# Mutating a nanobody against a bacterial DUF2283 protein

The target was a bacterial protein containing a DUF2283 domain, and the sequence used may be just one domain of it. The binding site spanned several strands and adjoining loops.

Target sequence: MRLSYHADTDSLYIHLVERPGTEAQEVAPGIVVDFDDSGKPVGIDIDHAQSVLDLTTLEAESLPLKVSTA

The binder was a 124-residue nanobody (VHH) that met this site with its CDR2 and CDR3 loops.

Starting design: QVKLEESGGGLVQAGGSLRLSCAASERTSEIKTMAWFRQAPGAEREFVAVISWYEDSTYYADSVKGRFTISRDNAKVTVYLQMNNLKREDTAVYFCAVGTRNGLSYKEKNYAYWGQGTQVTVSS

All structures and effects here were predicted, and no binding measurements were involved. Numbering is sequential along each chain, with no antibody scheme applied. Each step made one mutation in the parent, meaning the best binder so far.

## Step 1: S57D

The binder's S57, in CDR2, hydrogen-bonded to target R2. Changing it to aspartate seemed not to matter for predicted binding, so the parent stayed. D57 formed a salt bridge with R2 but sat near the target's negative E18, and the attraction and repulsion may have cancelled.

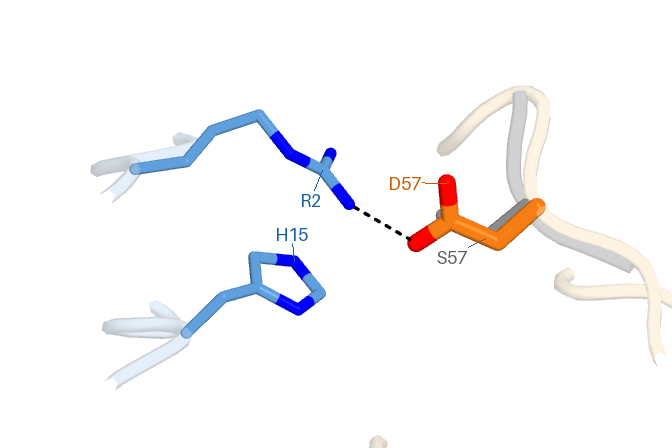
S57D beside target R2 and H15, with the old side chain gray, the new one orange and target residues blue. Only one of the repeated predictions is pictured each time, with dashes for its possible hydrogen bonds; the discussion ignores those that don't recur across predictions.

## Step 2: L104D

In CDR3, the binder's L104 made a backbone-to-backbone hydrogen bond with target G21. Relative to the parent, the aspartate variant reduced predicted binding and was dropped. The backbone bond survived, although binder S57 lost its bond to target R2. These contacts leave the cost largely unexplained.

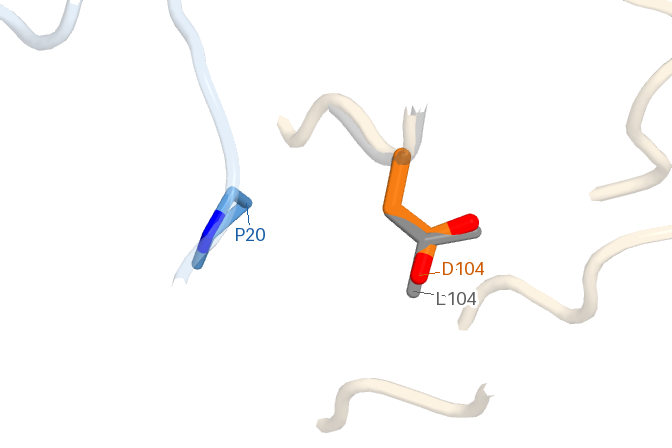
L104D with target P20.

## Step 3: Y54E

The binder's Y54, in CDR2, rested against target H6, D8 and T9. With glutamate there, the modelled interface was plausibly less stable, and the parent stood. E54 touched and hydrogen-bonded to H6 but brought its charge close to D8. Trading a broad ring for a repelled carboxylate probably outweighed a new bond from binder K32 to target T9.

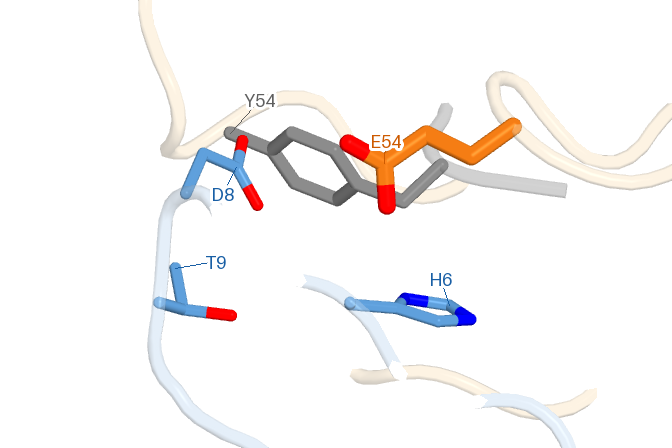
Y54E with target H6, D8 and T9.

## Step 4: R101L

The binder's R101, in CDR3, lay against target V32 and formed a salt bridge with D34. Leucine seemed to hurt predicted binding and was not kept. L101 only grazed target A24. A shorter, nonpolar side chain has nothing to offer an aspartate, which likely explains the loss.

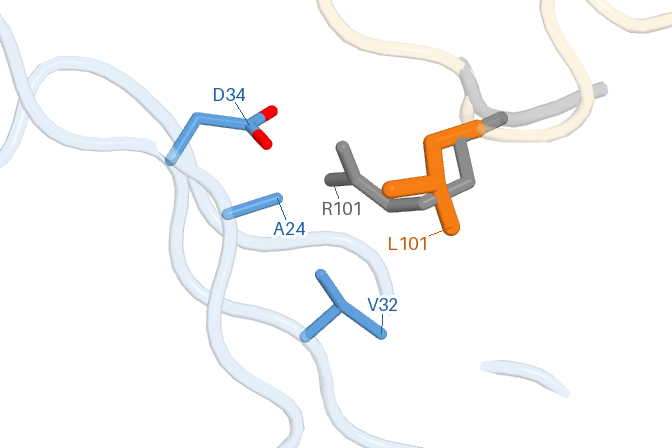
R101L with target A24, V32 and D34.

## Step 5: S57W

Binder S57, with its hydrogen bond to target R2, was next replaced by tryptophan. This variant improved predicted binding and became the parent. W57 gave up the bond and settled against target Y13 and H15. Its large ring probably gained more by covering these strand residues than serine or aspartate had from reaching R2.

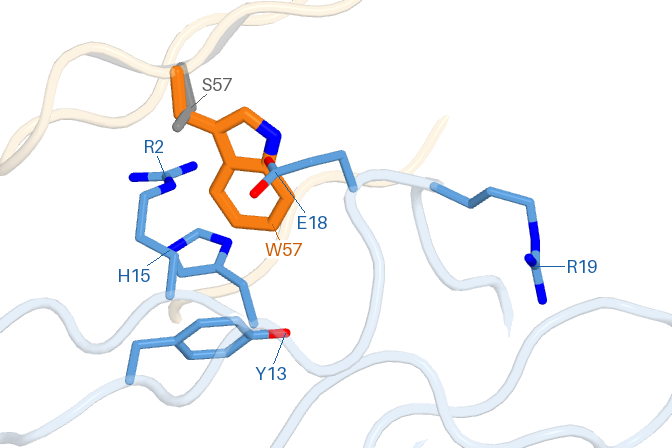
S57W with target R2, Y13, H15, E18 and R19.

## Step 6: R101N

Asparagine replaced binder R101, which in this parent still formed a salt bridge with target D34. The modelled interface was plausibly as stable as before, so the parent was retained. N101 hydrogen-bonded to D34, while neighboring N102 lost bonds to target H6 and S11. Comparison with leucine suggests that a polar link to D34 mattered more than the positive charge itself.

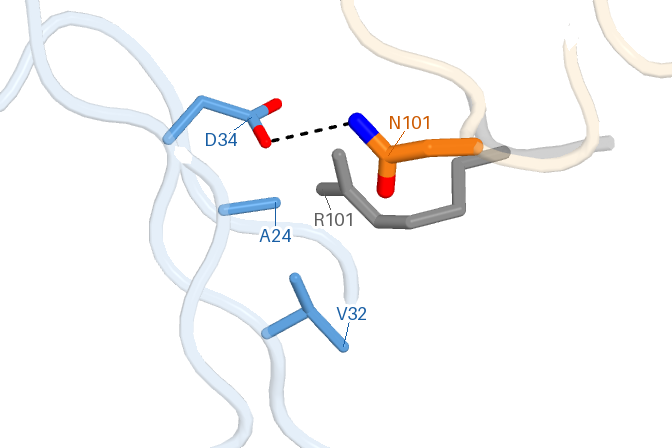
R101N with target A24, V32 and D34.

## Step 7: E55L

In CDR2, the binder's E55 formed a salt bridge with target R2 and hydrogen bonds with S4, H6 and H15. Leucine seemed to hurt predicted binding severely and was discarded. L55 still lay against S4 and H6 but made none of the polar bonds. Filling the space was apparently a poor substitute for satisfying this polar cluster.

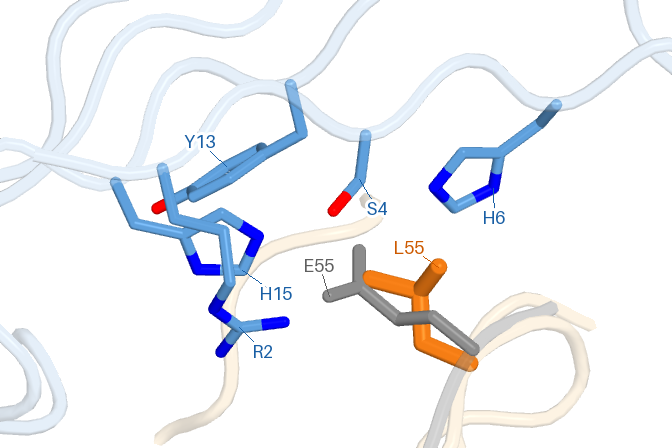
E55L with target R2, S4, H6, Y13 and H15.

## Step 8: N110Y

The binder's N110, in CDR3, hydrogen-bonded to the backbone of target T22. The tyrosine variant did essentially nothing to predicted binding and was not carried forward. Y110 spread over target G21, T22 and E23, and hydrogen-bonded to D34 and the E23 backbone. Why this brought no gain was unclear, a reminder that a wider footprint need not mean a better design.

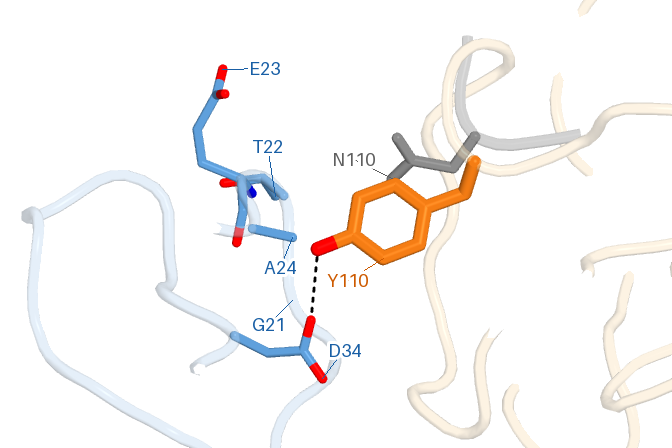
N110Y with target G21, T22, E23, A24 and D34.

## Step 9: Y54E

Glutamate again replaced binder Y54, which lay against target H6, D8 and T9, now in the parent carrying W57. The modelled interface was plausibly less stable, and the mutation was dropped. As before, E54 bonded to H6 and sat near the like-charged D8. Binder R27 gained a salt bridge to D8 and K32 a bond to T9, apparently too little to compensate.

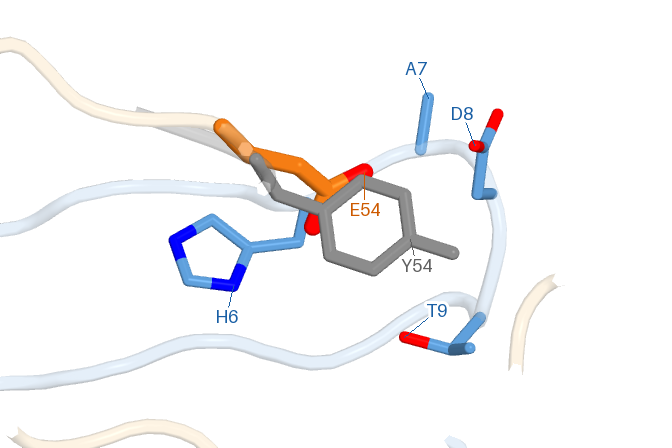
Y54E with target H6, A7, D8 and T9.

## Step 10: E55A

Alanine replaced binder E55, the partner of target R2, S4, H6 and H15. This seemed to hurt predicted binding greatly, leaving the parent in place. A55 merely brushed S4 and H6, and binder N102 also lost hold of H6. With both a small and a large nonpolar replacement faring badly, the carboxylate was probably the essential feature.

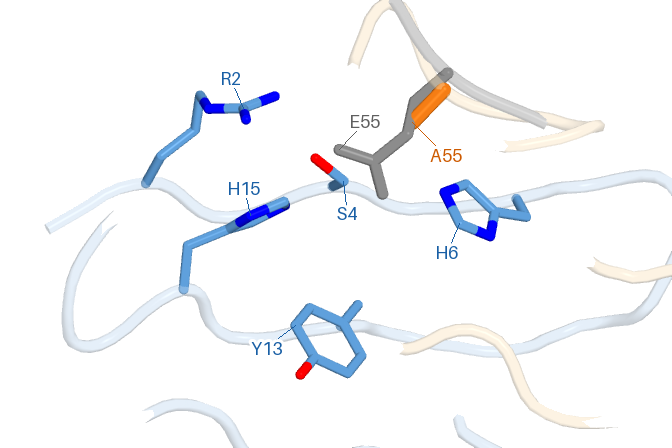
E55A with target R2, S4, H6, Y13 and H15.

## Step 11: Y106N

In CDR3, the binder's Y106 lay across target P20 and T22 and hydrogen-bonded to D37. The asparagine variant reduced predicted binding and was set aside. N106 only skimmed target P20, G21 and T22, although binder K107 gained a salt bridge to D37. Aromatic rings sit well against proline, and asparagine was probably too small to replace that surface.

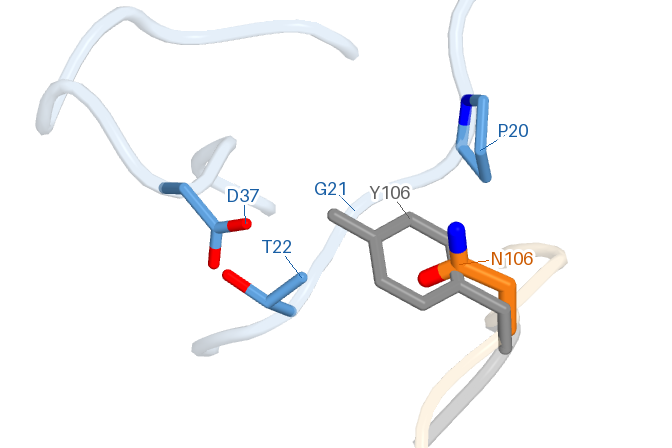
Y106N with target P20, G21, T22 and D37.

## Step 12: L104Y

Tyrosine replaced binder L104, whose backbone bonded to that of target G21. The predicted interface was plausibly far less stable, and the parent stayed. The variant could not be placed reliably on the target, so no new contacts could be read. Together with step 2, this hints that leucine helped shape the loop in a way neither aspartate nor tyrosine could.

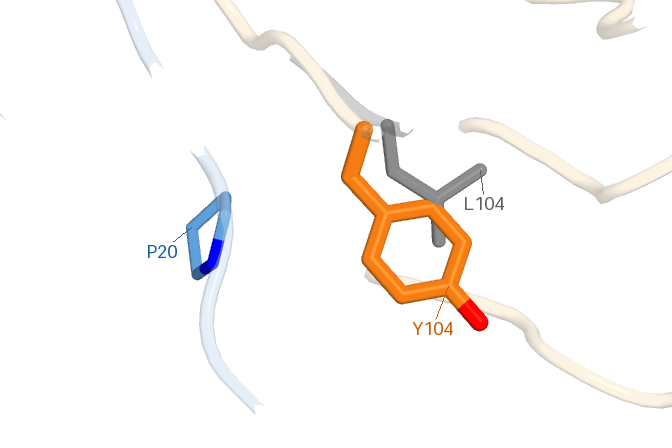
L104Y with target P20.

## Step 13: G103A

The binder's G103, in CDR3, only lightly touched target Y13 and D34. Alanine seemed to help predicted binding, and this variant became the parent, carrying W57 with it. A103 nestled against target G21 and D34, and binder E55 fitted more closely against target S4, H6 and H15. Meanwhile, binder W57 lost contact with target Y13, and N102 lost its bonds to H6 and S11. The added methyl group may have filled a small gap or stiffened the loop.

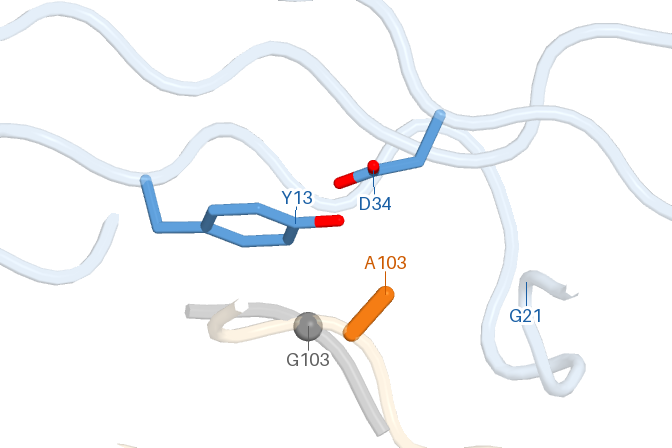
G103A with target Y13, G21 and D34.

## Step 14: Y106K

Lysine replaced binder Y106, which covered target P20 and T22 and bonded to D37. This variant reduced predicted binding and was not kept. K106 found no lasting partner, and the nanobody shifted, gaining salt bridges from its K32 to target D45 and D47 while its E55 left target S4. Like asparagine, lysine probably lacked the flat surface that suited this loop.

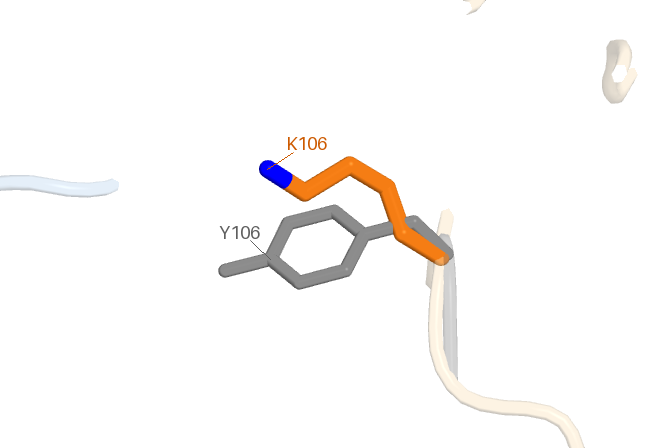
Y106K, with the old binder laid onto the new pose and no target residue close enough to be drawn.

## Step 15: R101Q

Glutamine replaced binder R101, which now touched target V32 and formed salt bridges with both D34 and D45. The modelled interface was plausibly much less stable, so the parent remained. Q101 only grazed target A24 and V32, and the nanobody shifted, again separating its E55 from target S4. Unlike asparagine in step 6, glutamine did not bond to D34. Arginine may also have had more to lose in this parent, where it reached D45.

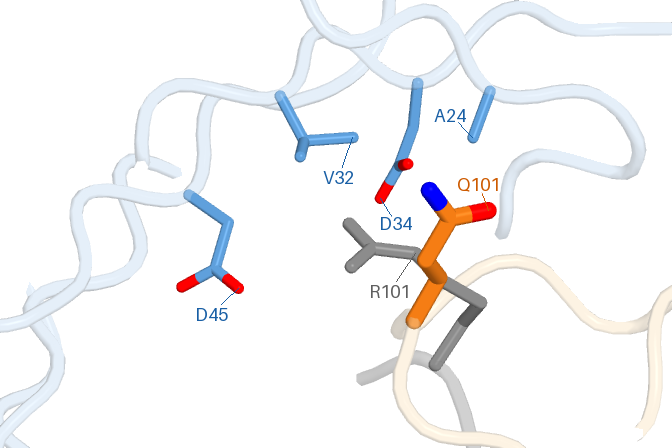
R101Q with target A24, V32, D34 and D45.

## Step 16: S105E

The binder's S105, in CDR3, made only faint contact with target G21 and T22 in this parent. Glutamate seemed to hurt predicted binding and was dropped. E105 leaned on G21, and binder W57 gained contacts with target Y13 and E18, but binder R101 lost target V32 and D34. That indirect loss, perhaps provoked by adding negative charge near an acidic surface, may explain the result.

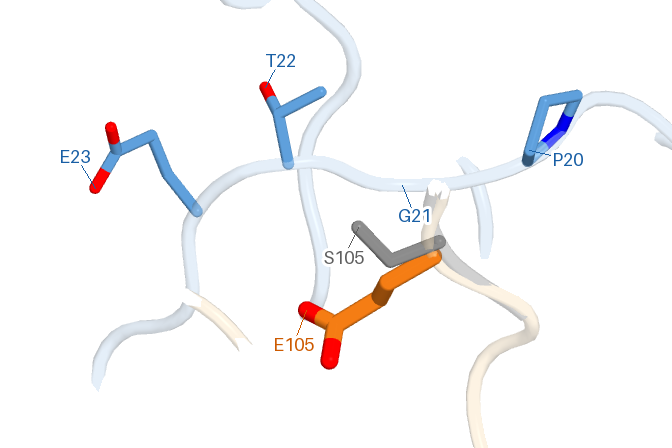
S105E with target P20, G21, T22 and E23.

## The final design and its lessons

The best design came from step 13 and carried S57W and G103A. It was predicted to bind far better than the start, though its modelled interface was only moderately confident.

Final design: QVKLEESGGGLVQAGGSLRLSCAASERTSEIKTMAWFRQAPGAEREFVAVISWYEDWTYYADSVKGRFTISRDNAKVTVYLQMNNLKREDTAVYFCAVGTRNALSYKEKNYAYWGQGTQVTVSS

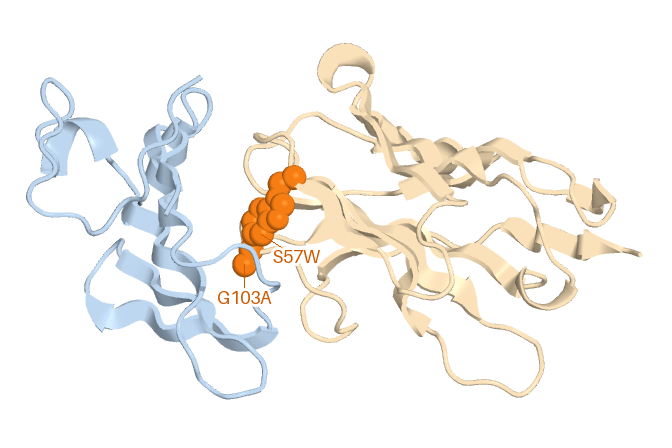
The final complex, with the target pale blue, the binder pale orange and the S57W and G103A side chains as orange spheres.

In CDR2, the predictions favored a carboxylate at binder position 55, facing target R2, S4, H6 and H15. Beside it they favored aromatic rings: Y54 over target H6, D8 and T9, and W57 against target H15.

In CDR3, they favored a side chain at 101 that engaged target D34, with arginine also reaching D45, although asparagine sufficed in an earlier parent. They preferred alanine to glycine at 103, leucine at 104 where the backbone met target G21, and tyrosine at 106 over target P20 and T22. Binder Y59, N102, K107 and K109 also made contacts but were never varied.

The changes to avoid, on these predictions, were nonpolar residues at binder position 55, acidic ones at 54, 104 or 105, tyrosine at 104, removal of the ring at 106, and any replacement at 101 that let go of target D34.